User: The target is Activator of Hsp90 ATPase homologue 1/2-like C-terminal domain-containing protein.

Target sequence: MKDFKKYFIIPATPDEVYLALTTEITARLWTGDEASIDPVEGGEFSMWDGAIIGKFISLEPGKKIVQQWYFGEQEEPSIVTLKLHEHKKGTSLEVNHLHIPDEAFDDIAEGWTNPYMASLIEFYEED

Starting minibinder: GNEEVKEEIIQLFEEDPENLEAIKEALKENGDDSDLYYAIYVYLKETDPDLLKLFLKVVKEIFR

Backbone model:
């Protein structure tokens, strides 16, 4: 199992980014694909038509989201912590993803940049 | 149903694309119906990409 950590600058406020990450309506639009989100502790989510599936562990509006991502049978849960901080250009979004299965690591690490954060950044970019 | 509401909202866009407040209110009157928003998204993505940009602007104003 491997861990991944990276920061992304999103051109939107922390409150806007938090809502984009926790609202089914906007998740279907900024991903451009099927998504389902139940934004409560223990609530499940699915994004990119089931390519990412998991549940919320804890929710701090505008500040922090903790999730478990499902990779099938695992002895250690795969844990994503998303931290949001104000930045002059919008939001500094910290991704800390623990316990990624070795066979999935390269795909997940690339996937955080593209399509995940690239799509979210594009959604808020002005033409 | 959602198809009727989708058609009404798209008609508002086509008749007066600059009246974003009327479109925003029509969307809000139908609550948090993600199937409605996604149906509008899918339709506009295929038929009118410029109008899609205006729709997404309205959605971002609602969820901020």
């Amino acid at each position: 199992m491997k861990d991944f950590k990276k920061y992304f600058i999103i051109p939107a406020t922390p409150d806007e980014v938090y809502l984009a990450l926790t609202t089914e309506i906007t998740a279907r639009l900024w991903t451009g694909d099927e998504a389902s989100i139940d934004p409560v502790e223990g609530g499940e989510f699915s994004m990119w038509d089931g390519a990412i599936i998991g549940k919320f562990i804890s929710l701090e509006p505008g500040k922090k989201i903790v999730q478990q991502w499902y990779f099938g049978e695992q002895e250690e849960p795969s844990i994503v912590t998303l931290k949001l901080h104000e930045h002059k250009k919008g939001t500094s979004l910290e991704v800390n993803h623990l316990h990624i299965p070795d066979e999935a690591f390269d795909d997940i690490a690339e996937g955080w940049t593209n399509p995940y954060m690239a799509s979210l950044i594009e959604f808020y970019e002005e033409d | 149903g959602n198809e009727e509401v989708k058609e009404e909202i798209i008609q508002l866009f086509e008749e007066d694309p600059e009246n974003l407040e009327a479109i925003k209110e029509a969307l809000k009157e139908n609550g948090d119906d993600s199937d409605l928003y996604y149906a509008i998204y899918v339709y506009l993505k295929e038929t009118d990409p410029d109008l899609l940009k205006l729709f997404l602007k309205v959605v971002k104003e609602i969820f901020r």

All structures and outcomes here are computed predictions, untested by experiment.

In what direction, if any, does the binder change E4K move binding?

Model: In neither; predicted binding stays about the same. Position 4, in the binder's first helix, makes no lasting target contact as glutamate or lysine, which probably explains why reversing its charge matters little. Binder F55 settles against target L29, but the starting design is kept.

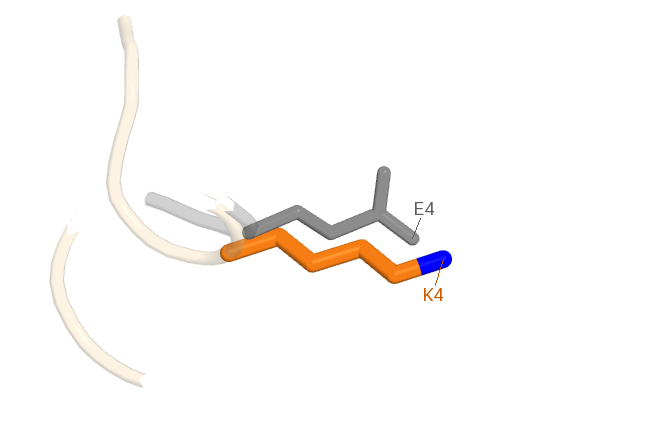
E4K, with the old side chain gray and the new one orange; target residues, blue in close-ups, are too distant to appear. Throughout, dashed lines are the polar contacts of just the one model drawn; the text goes by what most predictions agree on, which may be fewer bonds.

User: Is a candidate with S34N, Y37F and F63H preferred over the starting design?

Model: No, the starting design is predicted to bind far better. There, binder S34 in helix 3 hydrogen-bonds to target E24 and R28, binder Y37 rests on target I25, and F63 in the binder's tail covers target T23, I25 and T26. The candidate has no reliable placement. Disturbed hydrogen bonds or a more polar ring at 63 could be responsible, but the changes cannot be separated.

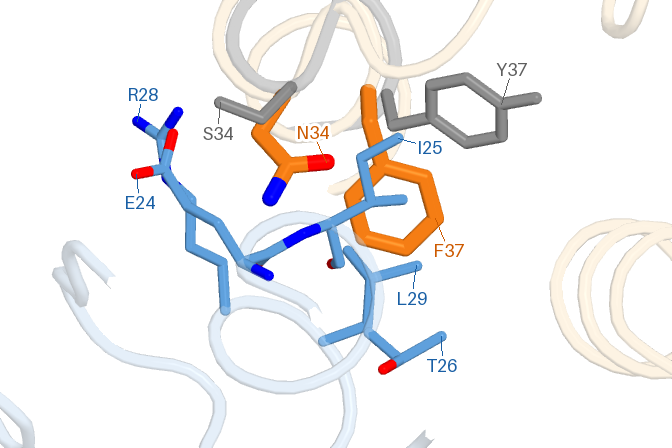
S34N and Y37F laid onto the earlier pose, near target E24, I25 and R28.

User: With D32N, does the binder still hold the target as well?

Model: Yes, about as well in the prediction. This binder loop residue lies against target I25 as either aspartate or the similarly shaped asparagine, so its charge seems unimportant. The change is not kept.

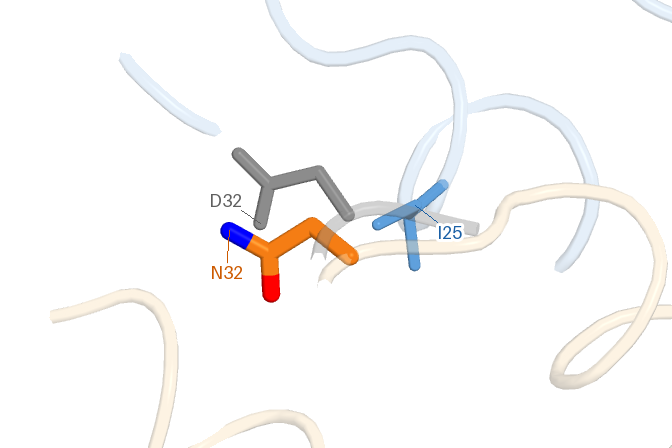
D32N beside target I25.

User: Consider Y38L, K60I and R64H together. Do they raise, lower or preserve binding?

Model: They lower predicted binding sharply, leaving no dependable pose. Originally, binder Y38 lies against target R28 and D33, and binder R64 against target E16. Binder K60, in helix 4, hydrogen-bonds to the backbone of target F123 and leans on F123 and Y124. Isoleucine's side chain cannot make that bond and leucine lacks a broad ring, though no single change can be blamed.

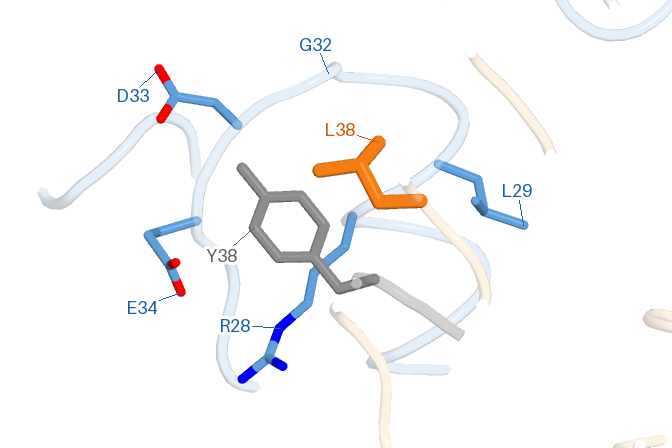
Y38L near target R28, L29 and D33.

User: Where does a candidate with Y38H, F55L and K60R stand relative to the best design so far?

Model: Far behind in predicted binding, with no trustworthy pose. It shrinks the ring facing target R28 and D33, enlarges the charged group by target F123, and replaces binder F55, which only grazes target L29. Keeping a ring at 38 and a positive charge at 60 appears insufficient in this combination.

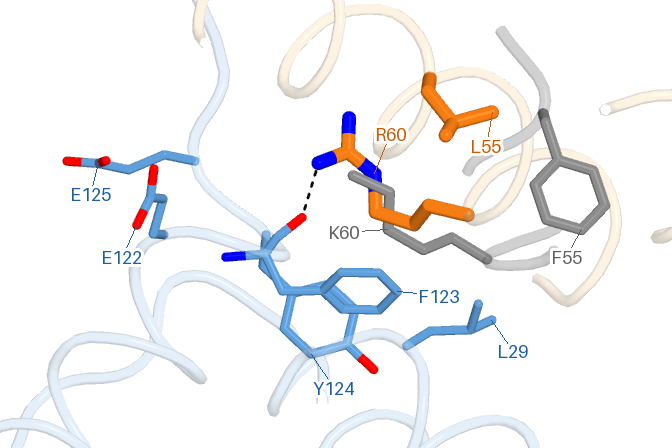
K60R and F55L near target L29, F123 and Y124.

User: Which way, if any, does S34R move binding?

Model: Steeply downward, by prediction. The binder's small serine sits against target E24 and hydrogen-bonds to both E24 and R28, whereas the arginine candidate cannot be placed with confidence. Arginine is probably too bulky here, and its charge may repel target R28.

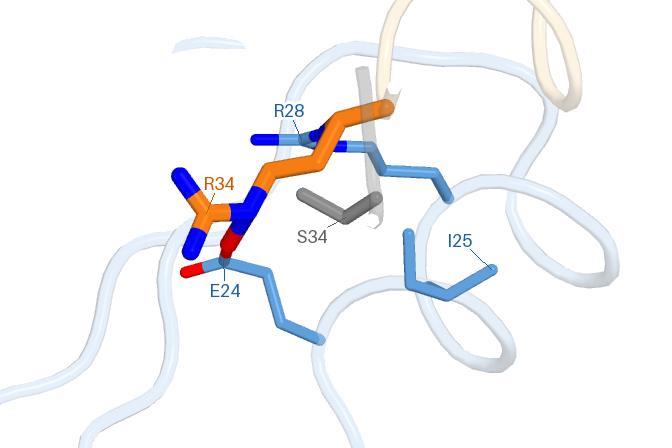
S34R with target E24, I25 and R28.

User: Would K45R be preferred for engaging the target?

Model: No, neither version is predicted to bind clearly better. Binder K45 in helix 3 has no steady partner, while arginine hydrogen-bonds to the backbone of target G32. Binder K53 and F55 also gain packing on target D127 and L29, respectively. Added contacts need not improve a design, and the starting sequence stays.

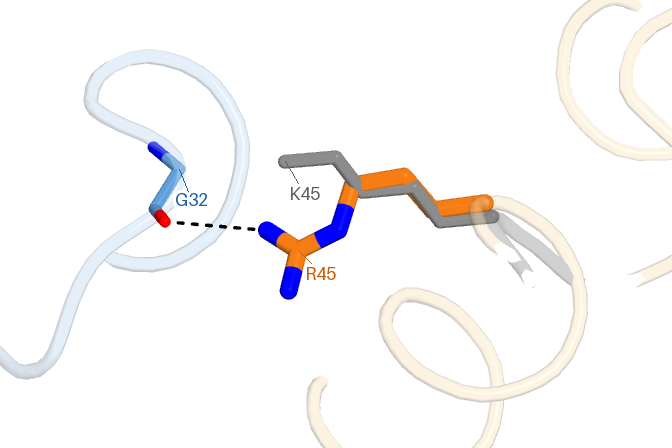
K45R beside target G32.

User: Does the binder hold on as well with Y37E, F55L and V59A?

Model: No, it is expected to hold far less well, and its placement becomes uncertain. Binder Y37 and V59 originally cover target I25 and L29, with binder F55 brushing the latter. A charge beside I25 and a smaller side chain over L29 plausibly suit this hydrophobic surface poorly, though their separate effects are unknown.

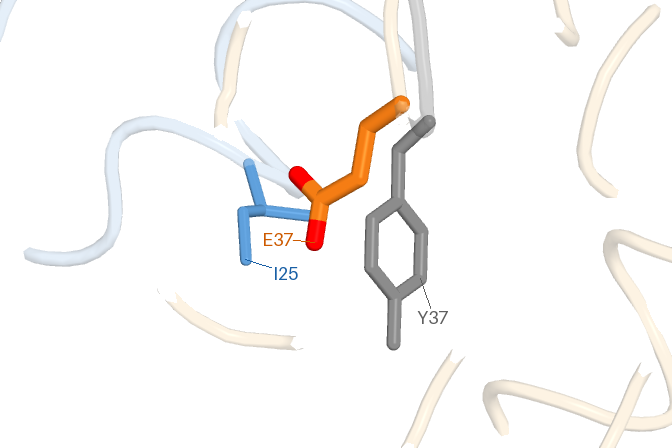
Y37E laid onto the earlier pose, beside target I25.

User: Take Y41W, V59I and F63L. Is binding raised, lowered or preserved?

Model: Greatly lowered in the prediction, with no convincing pose. Before the changes, binder Y41 meets target L29 and G32, binder V59 also meets L29, and binder F63 spans target T23, I25 and T26. All the replacements are hydrophobic, which suggests that shape matters as well as greasiness.

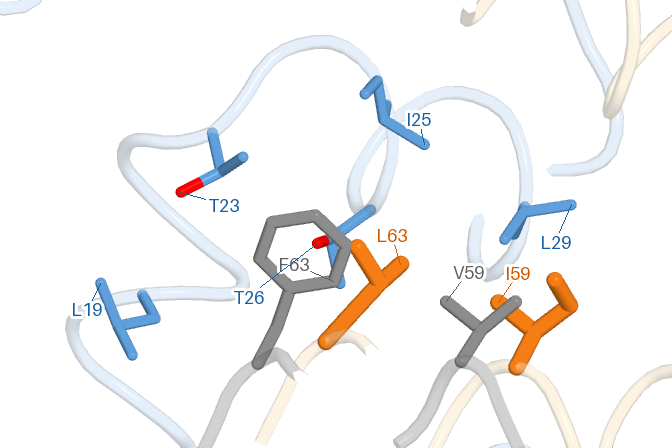
F63L and V59I near target T23, I25, T26 and L29.

User: Where do D32S, D35K and Y41F together leave the binder?

Model: Far behind the best design so far in computed binding. Binder D35 in helix 3 forms a salt bridge with target R28, which lysine scarcely contacts. Binder S32 only skims target I25, while binder F41 keeps the packing on target L29 and G32. Replacing an attractive charge pair with like charges is a plausible cause, but it is not isolated.

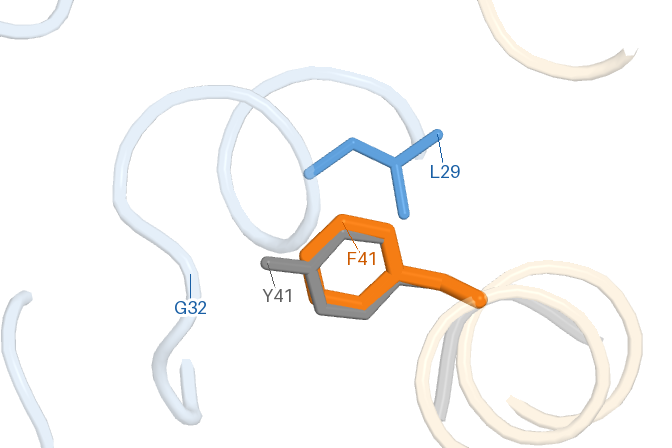
Y41F with target L29 and G32.

User: In what direction, if any, does I23Q shift binding?

Model: Upward in the prediction, making this the best design so far. Position 23, in binder helix 2, has no lasting target contact before or after, so direct contacts do not explain the gain. Elsewhere, binder R64 gains a salt bridge with target E16, binder F55 settles on target L29, and binder D32 loses its packing on target I25. The effect may be indirect.

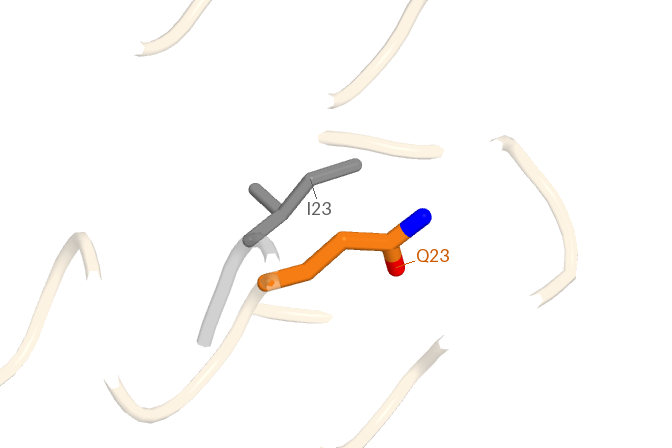
I23Q, with no target residue near enough to draw.

User: Is adding K60E preferred over I23Q alone?

Model: No, I23Q alone is predicted to bind far better. Binder residue 60 leaves target F123 and Y124, instead touching target L19 and T23 and hydrogen-bonding to T26. The pose shifts: binder Y41 now meets target F123, and binder S34 loses target E24 and I25. Glutamate cannot donate lysine's hydrogen bond to the target backbone, so K60 probably helps set the binder's position.

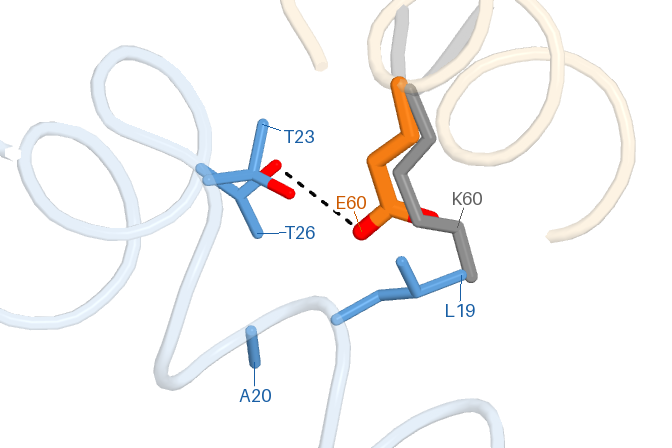
K60E, with the old binder laid onto the new pose, near target L19, T23 and T26.

User: Does the I23Q design hold on as well with Y41F added?

Model: Yes, modelled binding is about equal, and the change is not adopted. The helix 3 ring still lies on target L29 and G32, so its hydroxyl seems dispensable, although binder R64 loses its salt bridge to target E16. This points toward D32S or D35K in the earlier loss involving Y41F.

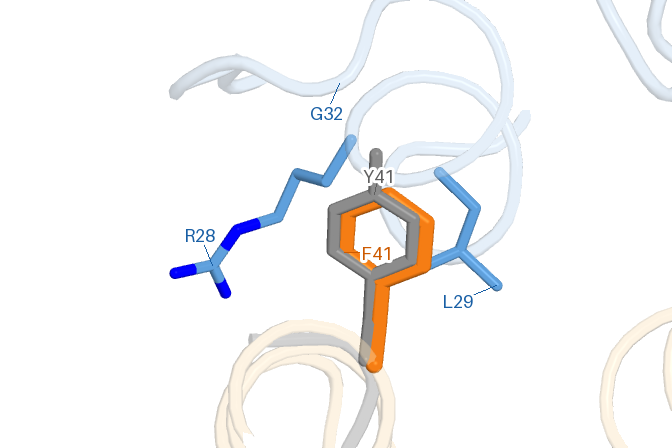
Y41F beside target R28, L29 and G32.

User: Consider D35Y, V59S and K60W. Do they raise, lower or preserve binding?

Model: They lower expected binding greatly, and no reliable pose emerges. The binder gives up the acid paired with target R28, a nonpolar contact with target L29, and the amine bonded to the backbone of target F123. Any of these losses could contribute.

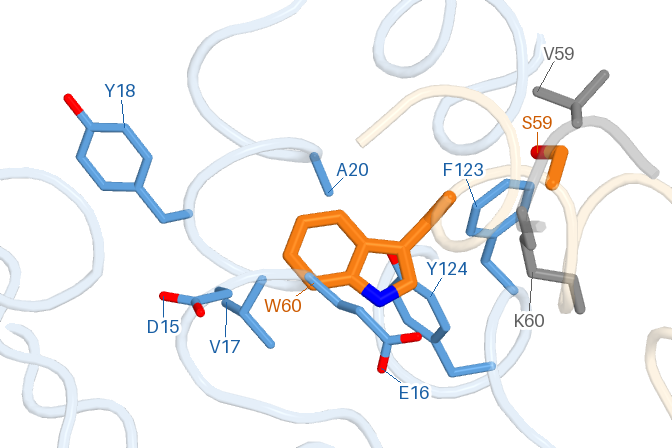
K60W and V59S laid onto the earlier pose, with target residues including E16, F123 and Y124.

User: Where does Y38F stand against the best design so far?

Model: About level in predicted binding, so Y38 stays. Phenylalanine keeps the helix 3 contacts with target R28 and D33 and also touches target G32. The ring seems to matter more than its hydroxyl, consistent with the poor leucine and histidine candidates, though those carry other changes.

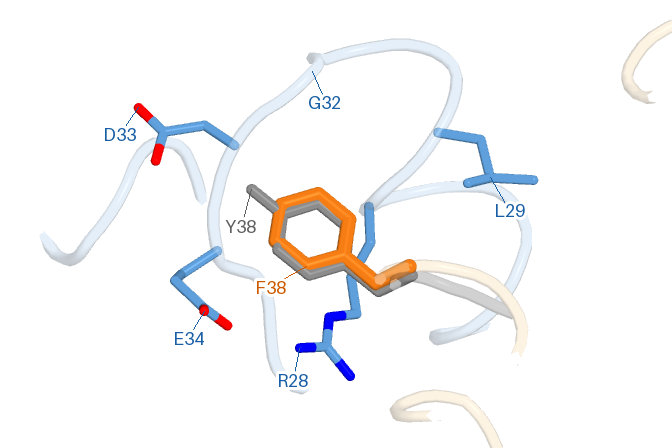
Y38F near target R28, G32 and D33.

User: Which way, if any, do N30H, Y41F and K45R move binding?

Model: Upward, by prediction, and all three are kept. Position 30 in binder helix 2 has no steady target contact either way. Binder F41 stays on target L29 and G32, and binder R45 adds a hydrogen bond to the G32 backbone. Binder S34 and F55 lose packing on target I25 and L29, respectively. Y41F and K45R each make little difference singly, and N30H is never tried alone, so the gain belongs to the combination.

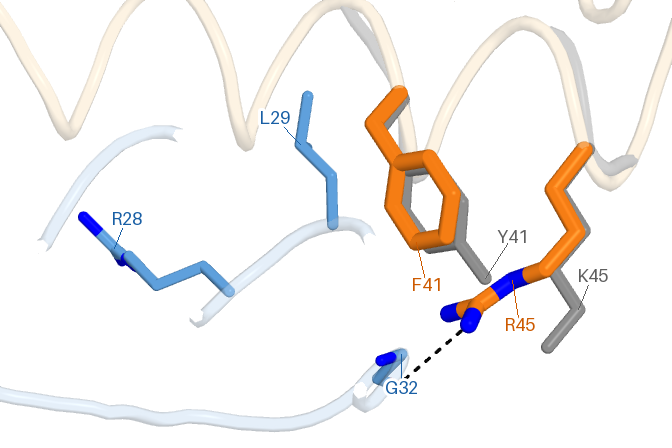
Y41F and K45R with target R28, L29 and G32.

User: Which design is best overall, and what does this target want from a binder?

Model: The best carries I23Q, N30H, Y41F and K45R. It is predicted to bind far better than the start, with a confidently modelled interface.

Final sequence: GNEEVKEEIIQLFEEDPENLEAQKEALKEHGDDSDLYYAIFVYLRETDPDLLKLFLKVVKEIFR

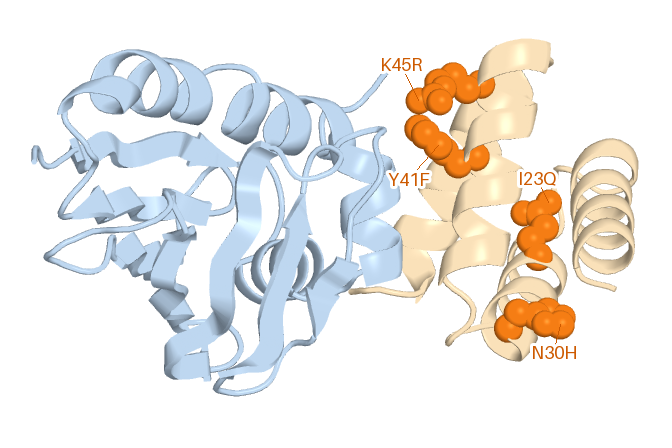
The final complex, with the target pale blue, the binder pale orange and side chains that differ from the start as orange spheres.

The predictions favor an interface built on binder helices 3 and 4 and the tail. Its polar contacts come from a small hydrogen-bonding serine at 34 for target E24 and R28, an acid at 35 for R28, and lysine at 60 for the backbone of target F123. Binder Y37, L56, V59 and F63 cover the hydrophobic surface around target I25 and L29. Binder positions 38 and 41 accept tyrosine or phenylalanine, and arginine at 45 reaches target G32 without clearly helping alone.

The predictions disfavor arginine at 34 and glutamate at 60. Less certainly, since the evidence comes from combined changes, they disfavor removing the acid at 35 and resizing or adding polarity to the main packing residues. Both improvements include a helix 2 change with no steady target contact, so positions outside the interface also deserve attention.